Client: The target is a GntR family transcriptional regulator from Alteromonadales.

Target sequence: MSDAENLLLEKRLRVFLDKDHALRDIIGYLCQNYNVGDKIPSERDLDIEVGYSRTKVREALIRLDCFGYIDISHGKANRLLKSFKAVLE

Starting nanobody: QVQLQESGGGLVAAGGSLRLSCAASGNTLSISGMGWYRQAPGKERELVASINFAGRTDYADSVKGRFTISRDNAKNTVYLAMASLKPEDTAVYYCAAATKWGPASYIPREEDYAYWGQGTQVTVSS

A model of the two together, with the target as the first chain:
């Protein structure tokens, strides 16, 4: 994916952060607590850690997967693929 | 680079009510929690109320039942509703913002607050 395409996706994700507080908080939590390449908590564990319903956590993770920030793997732990620092700045 | 601006302070008779507001601007996406602290002349700054990103709250014992912290995430604003005010509530009230994302059970402590407002005076007359 080109640098221009990545910047466009980043800007589109920022727009959602104004409208989806759960997504914003999950991103903030992941950014501070995990590095690129790390395994991140399961949906079940993450809803406990961030205090949102499983439905809200799942919706957020699906969106982050679509934007390329995490990898949702069948039968494996989810992984952080890209840093959120530029999004939160 | 988060800027915080308090408003709503003033002079009020004992038993009265006030609502303080704190608007955040700048890089507000980094804010994980907000709080209110107060400092009376000659005293140390003390917690009044704190609210984290998950909506969990903490209050000083002296204000429990009388004060309520709330937030409006759409406006990046936190409020302090103060009721049944007493002369000992007289102080400069400071808004503060934290950038630490701990677990939802973790409520920011004073050392976690990276950004502070300039304060708004609340004076409660007897």
């Amino acid at each position: 994916m080109s640098d221009a395409e990545n910047l466009l996706l980043e800007k589109r994700l920022r727009v959602f952060l104004d409208k989806d507080h759960a997504l914003r908080d999950i991103i903030g939590y992941l950014c501070q607590n995990y590095n690129v390449g790390d395994k991140i908590p399961s949906e079940r564990d993450l809803d406990i850690e961030v205090g949102y319903s499983r439905t809200k956590v799942r919706e957020a993770l699906i969106r982050l997967d679509c934007f390329g920030y995490i990898d949702i793997s069948h039968g494996k732990a989810n992984r952080l693929l890209k840093s959120f620092k530029a999004v939160l700045e | 680079q988060v800027q915080l601006q308090e408003s709503g302070g003033g002079l009020v008779a004992a038993g009265g009510s006030l609502r303080l507001s704190c608007a955040a601007s700048g890089n507000t996406l980094s804010i994980s929690g907000m709080g209110w602290y107060r400092q009376a002349p000659g005293k140390e700054r003390e917690l009044v109320a704190s609210i984290n990103f998950a909506g969990r709250t903490d209050y000083a014992d002296s204000v429990k039942g009388r004060f309520t912290i709330s937030r409006d995430n759409a406006k990046n604003t936190v409020y302090l509703a103060m009721a049944s005010l007493k002369p000992e509530d007289t102080a400069v009230y400071y808004c503060a913002a934290a950038t630490k994302w701990g677990p939802a059970s973790y409520i920011p402590r004073e050392e976690d607050y990276a950004y502070w407002g300039q304060g708004t005076q609340v004076t409660v007359s007897s």

Consultant: Every structure and outcome here is a computed prediction, with no experiment to confirm it.

Client: Numbering each chain sequentially, take binder mutations I31→E, A54→L and K100→N, one in each CDR. The start has no reliable placement to read contacts from. What do they do to the interaction?

Consultant: They are predicted to loosen it. The variant cannot be placed reliably either, so contacts offer no explanation. The start remains the baseline.

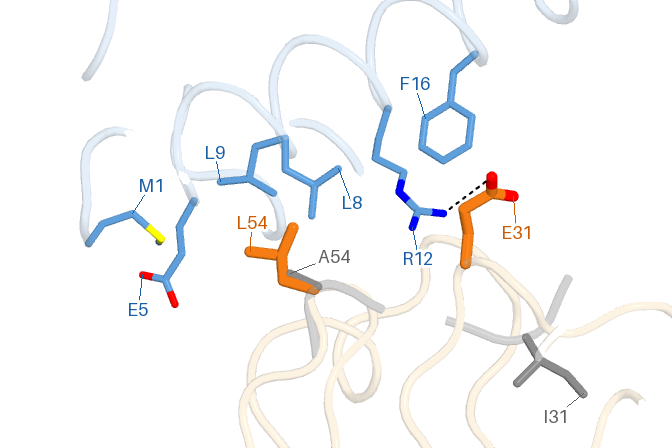
I31→E and A54→L near target M1, E5, L8, L9, R12 and F16, with the old binder overlaid on the new pose, old side chains gray, new ones orange and target residues blue. Dashes in these pictures mark polar contacts in a single prediction; only those that persist from model to model count as bonds in the text.

Client: Are L29→R and S30→T, in CDR1, likely to strengthen binding?

Consultant: Yes, likely, and this becomes the baseline. The model now settles on a site. Binder R29 forms a salt bridge with target D18, rests against L88 and hydrogen-bonds to the E89 backbone, despite the like charge of target R14 nearby. Binder T30 only grazes target L88, which points to the arginine, though neither mutation is isolated.

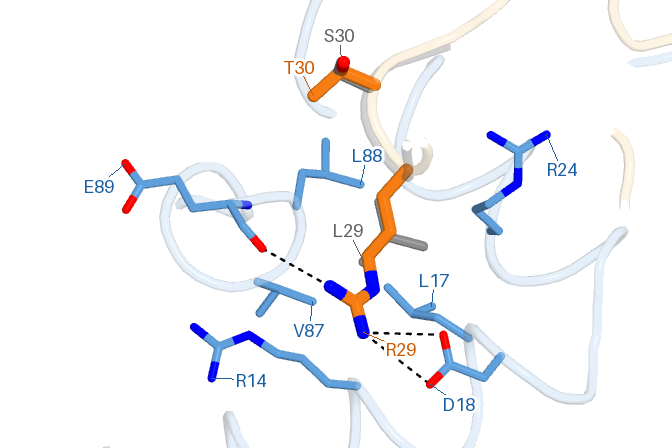
L29→R and S30→T near target R14, D18, L88 and E89.

Client: Binder T30 grazes target L88, and K100 in CDR3 grazes target Q32. Does a variant with T30→I and K100→Y lose affinity?

Consultant: Yes, much predicted affinity is lost, along with any clear placement. Bulkier groups may not fit at these margins.

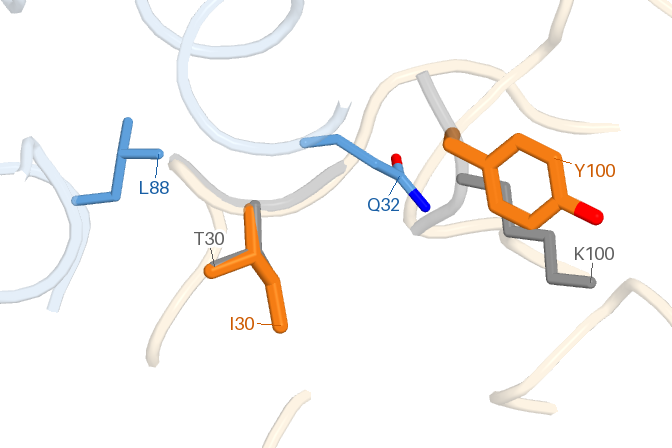
T30→I and K100→Y overlaid on the earlier pose, near target Q32 and L88.

Client: F53 in CDR2 lies against target D25 and V50, while Y113 and A114 in CDR3 make no lasting contact. Do F53→Y, Y113→F and A114→G render the binder less effective?

Consultant: No, it is predicted to be far more effective, and all three join the baseline. Binder Y53 keeps the same partners, positions 113 and 114 stay off the interface, and binder T99 gains a backbone hydrogen bond to target Q32. This variant alone cannot apportion the credit.

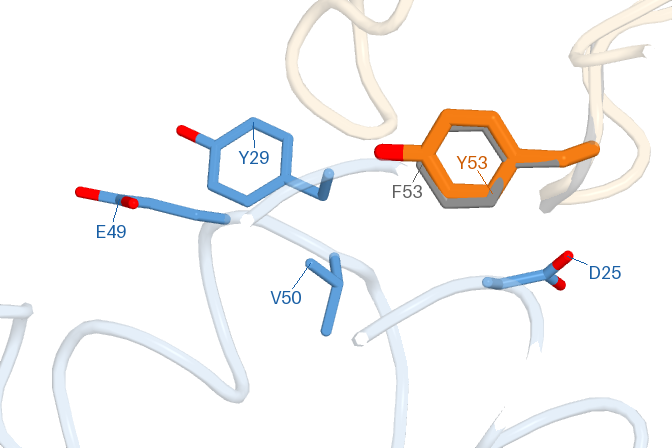
F53→Y near target D25, Y29, E49 and V50.

Client: Binder T28 brushes target R24, and binder R29 meets target R14, D18 and L88. W101 in CDR3 covers target D25, G28, Y29 and Q32, with backbone hydrogen bonds to Q32 and N33. What do T28→I, R29→Y and W101→Y do?

Consultant: They loosen the modelled interaction. Binder Y101 keeps those contacts and adds a hydrogen bond to target D25, while binder Y29 trades the salt bridge to target D18 for a hydrogen bond and packing. The framework gains contacts with target H21 and R24, but its K75 loses its bonds to target D25 and Y52. The lost charge pairs may outweigh the gains.

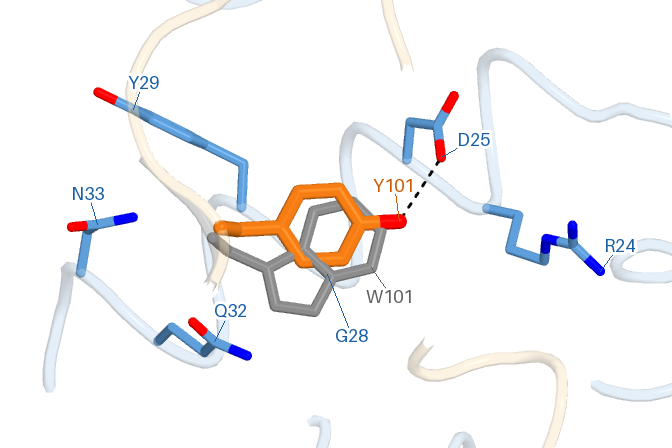
W101→Y near target D25, G28, Y29, Q32 and N33.

Client: Is Y53→F alone, restoring the original ring against target D25 and V50, likely to strengthen binding?

Consultant: No, it is predicted to weaken it greatly, which suggests that tyrosine drives much of the earlier gain. Phenylalanine touches the same residues, so contacts don't explain the gap. The hydroxyl may suit the partly polar surroundings.

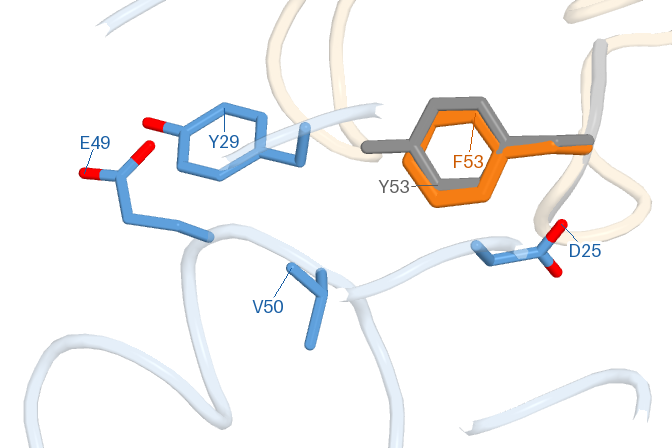
Y53→F near target D25, Y29, E49 and V50.

Client: P103 in CDR3 leans on target E49. Does the P103→I variant lose affinity?

Consultant: Yes, the expected loss is large, and the placement becomes uncertain. Proline's rigid ring may hold the loop in shape.

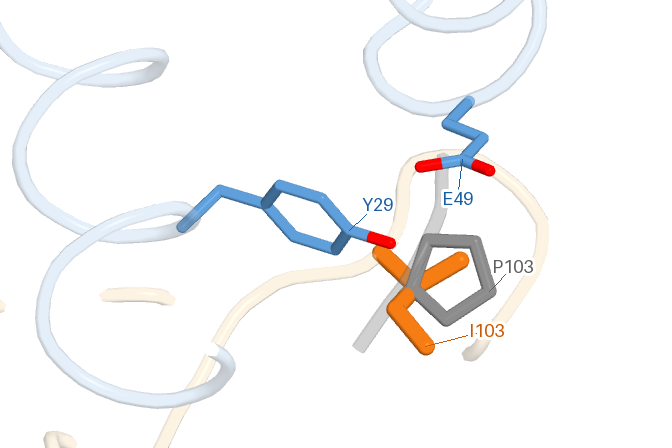
P103→I overlaid on the earlier pose, near target Y29 and E49.

Client: Does Y53→H, again at the ring facing target D25 and V50, make the binder less effective?

Consultant: Yes, far less in the prediction, with no dependable pose. Histidine is polar but smaller, so the site may need both tyrosine's reach and its hydroxyl.

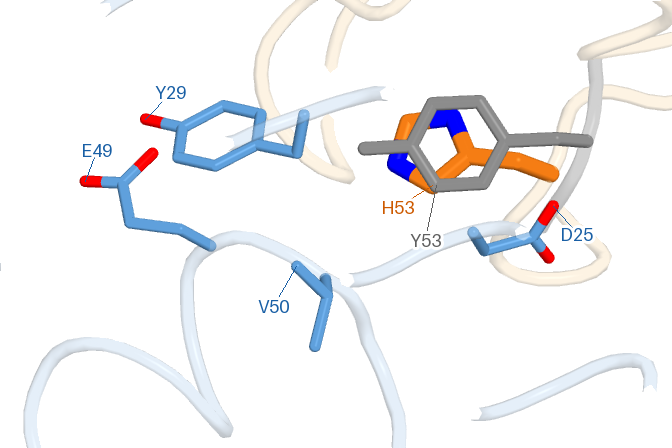
Y53→H near target D25, Y29, E49 and V50.

Client: Binder R29 pairs with target D18, T99 bonds to target Q32, and P103 meets target E49. What do R29→Y, T99→N and P103→L do?

Consultant: They sharply loosen the predicted interaction and leave the pose unresolved. Losing the proline is again a plausible cause, but the other mutations may contribute.

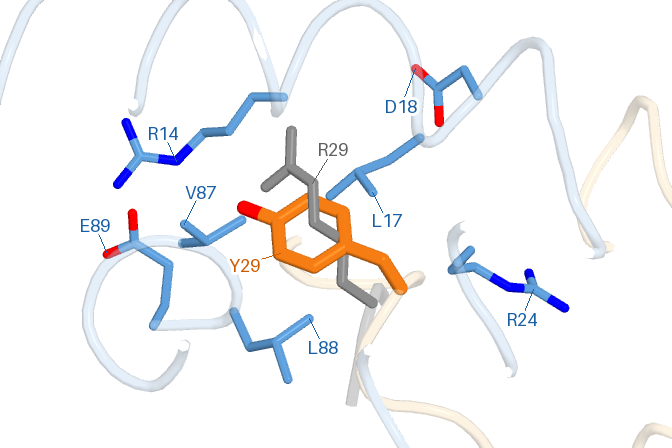
R29→Y near target R14, L17, D18 and L88.

Client: In CDR1, N27 bonds to the target's L88 backbone and touches its E89, while T28 brushes target R24. In CDR3, A104 bonds backbone to backbone with target E49 and sits against V50. Are N27→H, T28→E and A104→N likely to strengthen binding?

Consultant: No, computed binding is much weaker, with no trustworthy placement. Asparagine may crowd the close backbone pairing, though its effect isn't separated from the others.

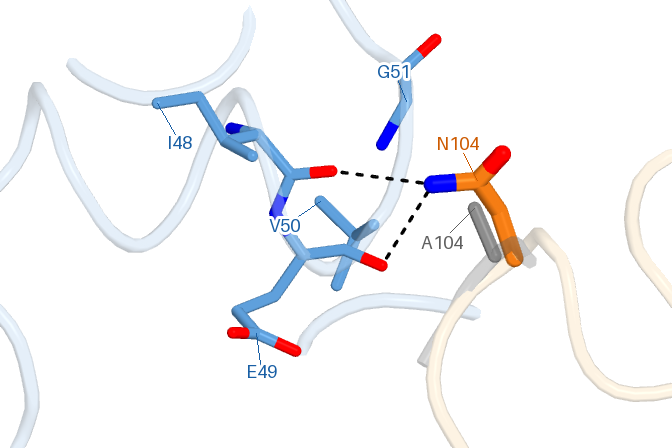
A104→N near target I48, E49, V50 and G51.

Client: R29→H alone replaces the binder's salt bridge partner for target D18. Does that variant lose affinity?

Consultant: Yes, predicted affinity drops. Histidine touches target L17 and hydrogen-bonds to D18, while binder N27 loses its bond to target L88. A shorter, mostly neutral side chain seems a poor substitute for arginine.

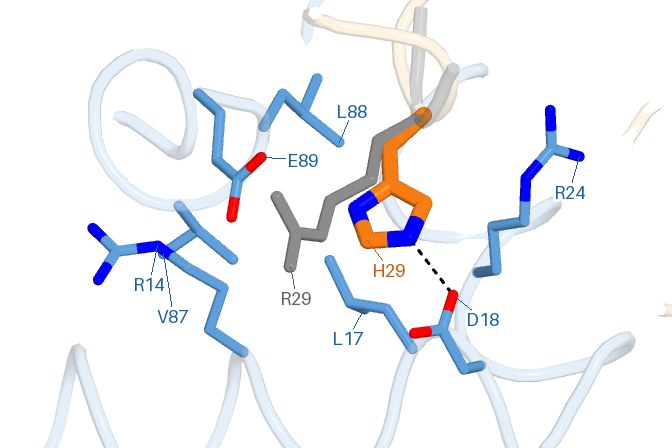
R29→H near target R14, L17, D18 and L88.

Client: P108 in CDR3 has no lasting target contact. Does P108→L render the binder less effective?

Consultant: No, it is modelled as more effective and becomes the baseline. Leucine also stays off the target, while binder R29 shifts from resting on target L88 to bonding with its backbone. The benefit may be indirect, through loop shape.

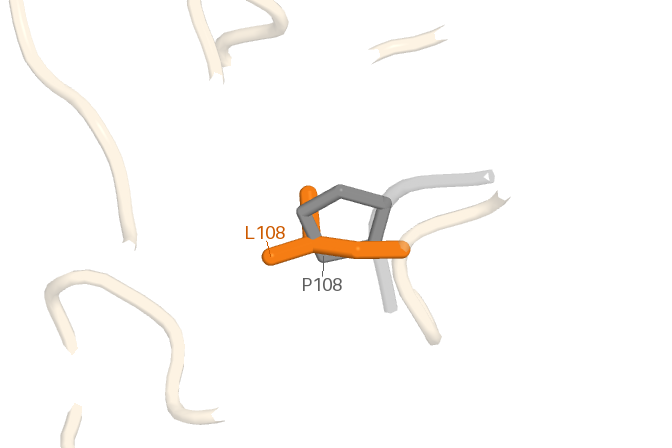
P108→L, with no target residue close enough to draw.

Client: Binder N27 bonds to the backbone of target L88. What does N27→S do to the interaction?

Consultant: Nothing notable; the predicted interaction holds, and the baseline keeps N27. Serine makes no steady contact, and binder R29 returns to resting on target L88. These hydrogen bonds appear dispensable.

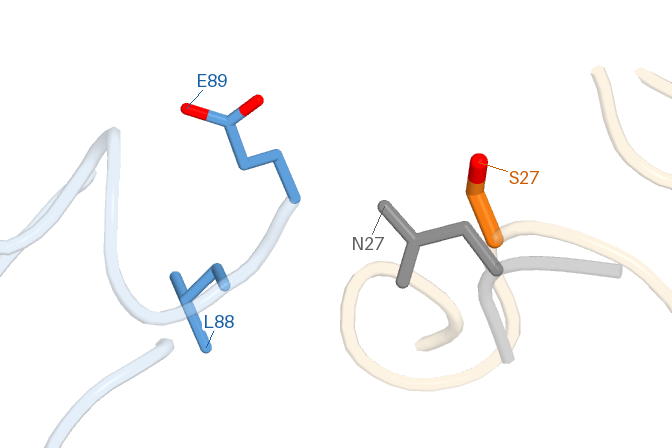
N27→S near target L88 and E89.

Client: Binder T28 skims target R24, and Y53 lies on target D25 and V50. Are T28→I and Y53→F together likely to strengthen binding?

Consultant: No, they are expected to weaken it. Both keep their partners, and extra packing appears at target E49, L88 and E89, so contacts don't account for the decline. It does fit the earlier cost of removing the hydroxyl.

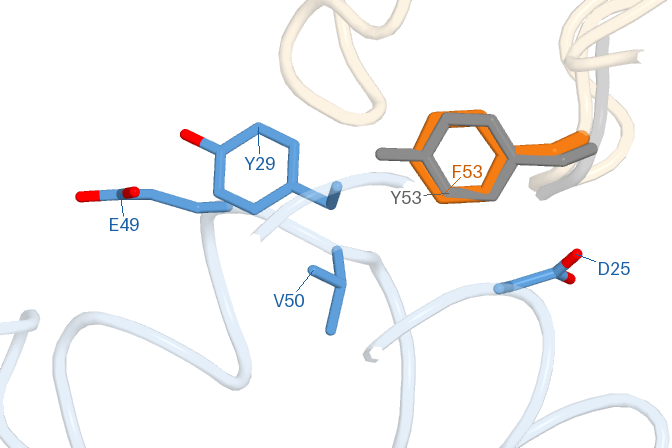
Y53→F near target D25, Y29, E49 and V50.

Client: Binder N27 bonds to target L88, and W101 lies along the target helix from D25 to N33. Does a variant with N27→K and W101→P lose affinity?

Consultant: Yes, the computed loss is large, and no clear pose remains. Proline lacks both the broad ring and a backbone NH, making it the likelier culprit.

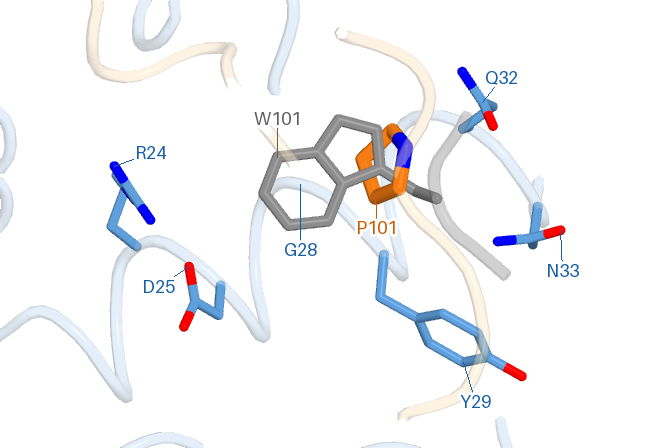
W101→P overlaid on the earlier pose, near target D25, G28, Y29, Q32 and N33.

Client: Does W101→R alone, against that same helix, make the binder less effective?

Consultant: Yes, it is predicted to be far less effective, and its placement is doubtful. Arginine retains the backbone NH, so the trouble is probably its charge or the missing aromatic face over target G28.

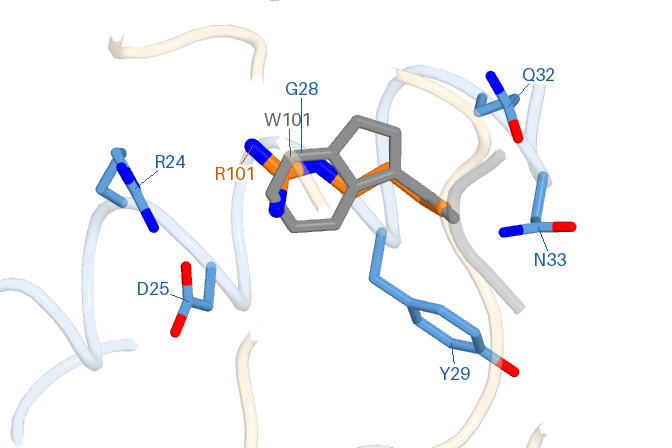
W101→R overlaid on the earlier pose, near target D25, G28, Y29, Q32 and N33.

Client: Binder A54 and G102 lightly touch target V50 and Y29 respectively, and binder T99 bonds to target Q32. What do A54→T, T99→V and G102→D do?

Consultant: They greatly loosen the modelled interaction, leaving no settled pose. Replacing glycine may strain the loop beside binder W101, but any of the three could be responsible.

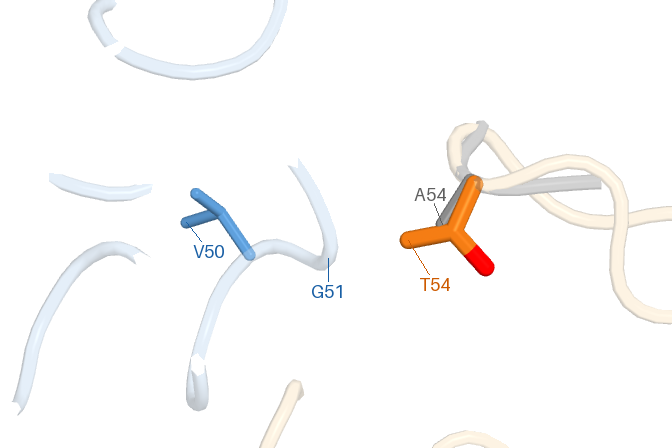
A54→T overlaid on the earlier pose, near target V50 and G51.

Client: I31 in CDR1 just reaches target R24. Is I31→V likely to strengthen binding?

Consultant: No, it is predicted to be neutral, so the baseline keeps I31. Binder V31 and T28 gain backbone hydrogen bonds to target R24 without evident benefit. The slightly smaller side chain seems tolerated.

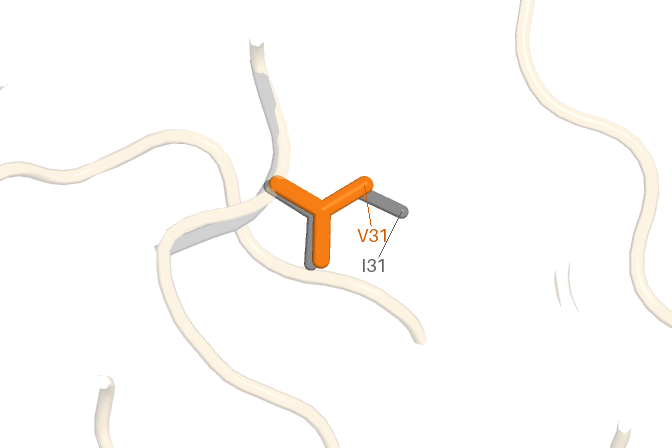
I31→V, with no target residue close enough to draw.

Client: Binder T28 and K100 have only glancing contact with target R24 and Q32 respectively. Does a variant with T28→D and K100→L lose affinity?

Consultant: Yes, predicted affinity falls steeply and the pose becomes unreliable. Such faint contacts don't explain it. Both mutations make the binder more negative, which may be unwelcome at a site containing target D18, D25 and E89.

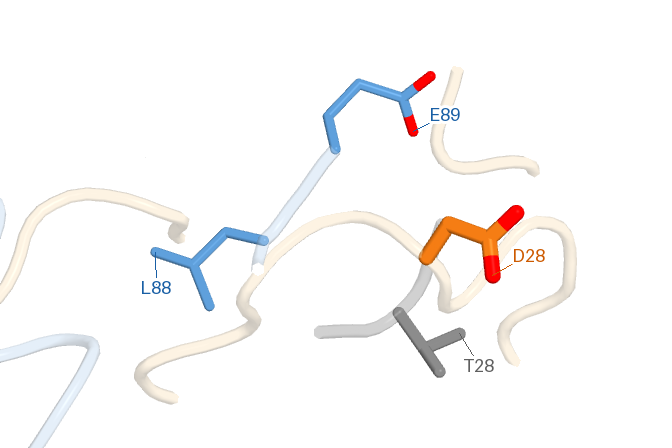
T28→D overlaid on the earlier pose, near target L88 and E89.

Client: Which design comes out best overall?

Consultant: The baseline carrying L29→R, S30→T, F53→Y, P108→L, Y113→F and A114→G. It has a confidently modelled interface and is predicted to bind far better than the start.

Final nanobody: QVQLQESGGGLVAAGGSLRLSCAASGNTRTISGMGWYRQAPGKERELVASINYAGRTDYADSVKGRFTISRDNAKNTVYLAMASLKPEDTAVYYCAAATKWGPASYILREEDFGYWGQGTQVTVSS

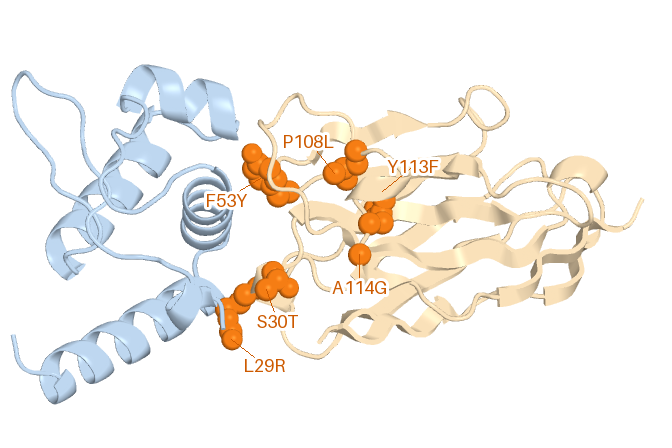
The whole final complex, with the target pale blue, the binder pale orange and side chains that differ from the start as orange spheres.

Client: What does this target want from a binder?

Consultant: The predictions favor a broad aromatic, tryptophan, at binder position 101 against the target helix around G28. At 53 they favor tyrosine over phenylalanine or histidine, facing target D25 and V50. At 29 they favor arginine near target D18 and L88, although the final model shows a bond to the L88 backbone and packing on target R14, without the salt bridge.

Support comes from the backbones of binder T99 and A104, bonded to target Q32 and E49, and from framework N73 and K75, which engage target H21, D25 and Y52. Away from the interface, leucine is favored over proline at binder position 108.

On the binder, the predictions argue against giving up R29, Y53, W101 or P103. Less certainly, since these mutations come only in groups, they discourage acidic residues at 28 or 102 and replacing K100.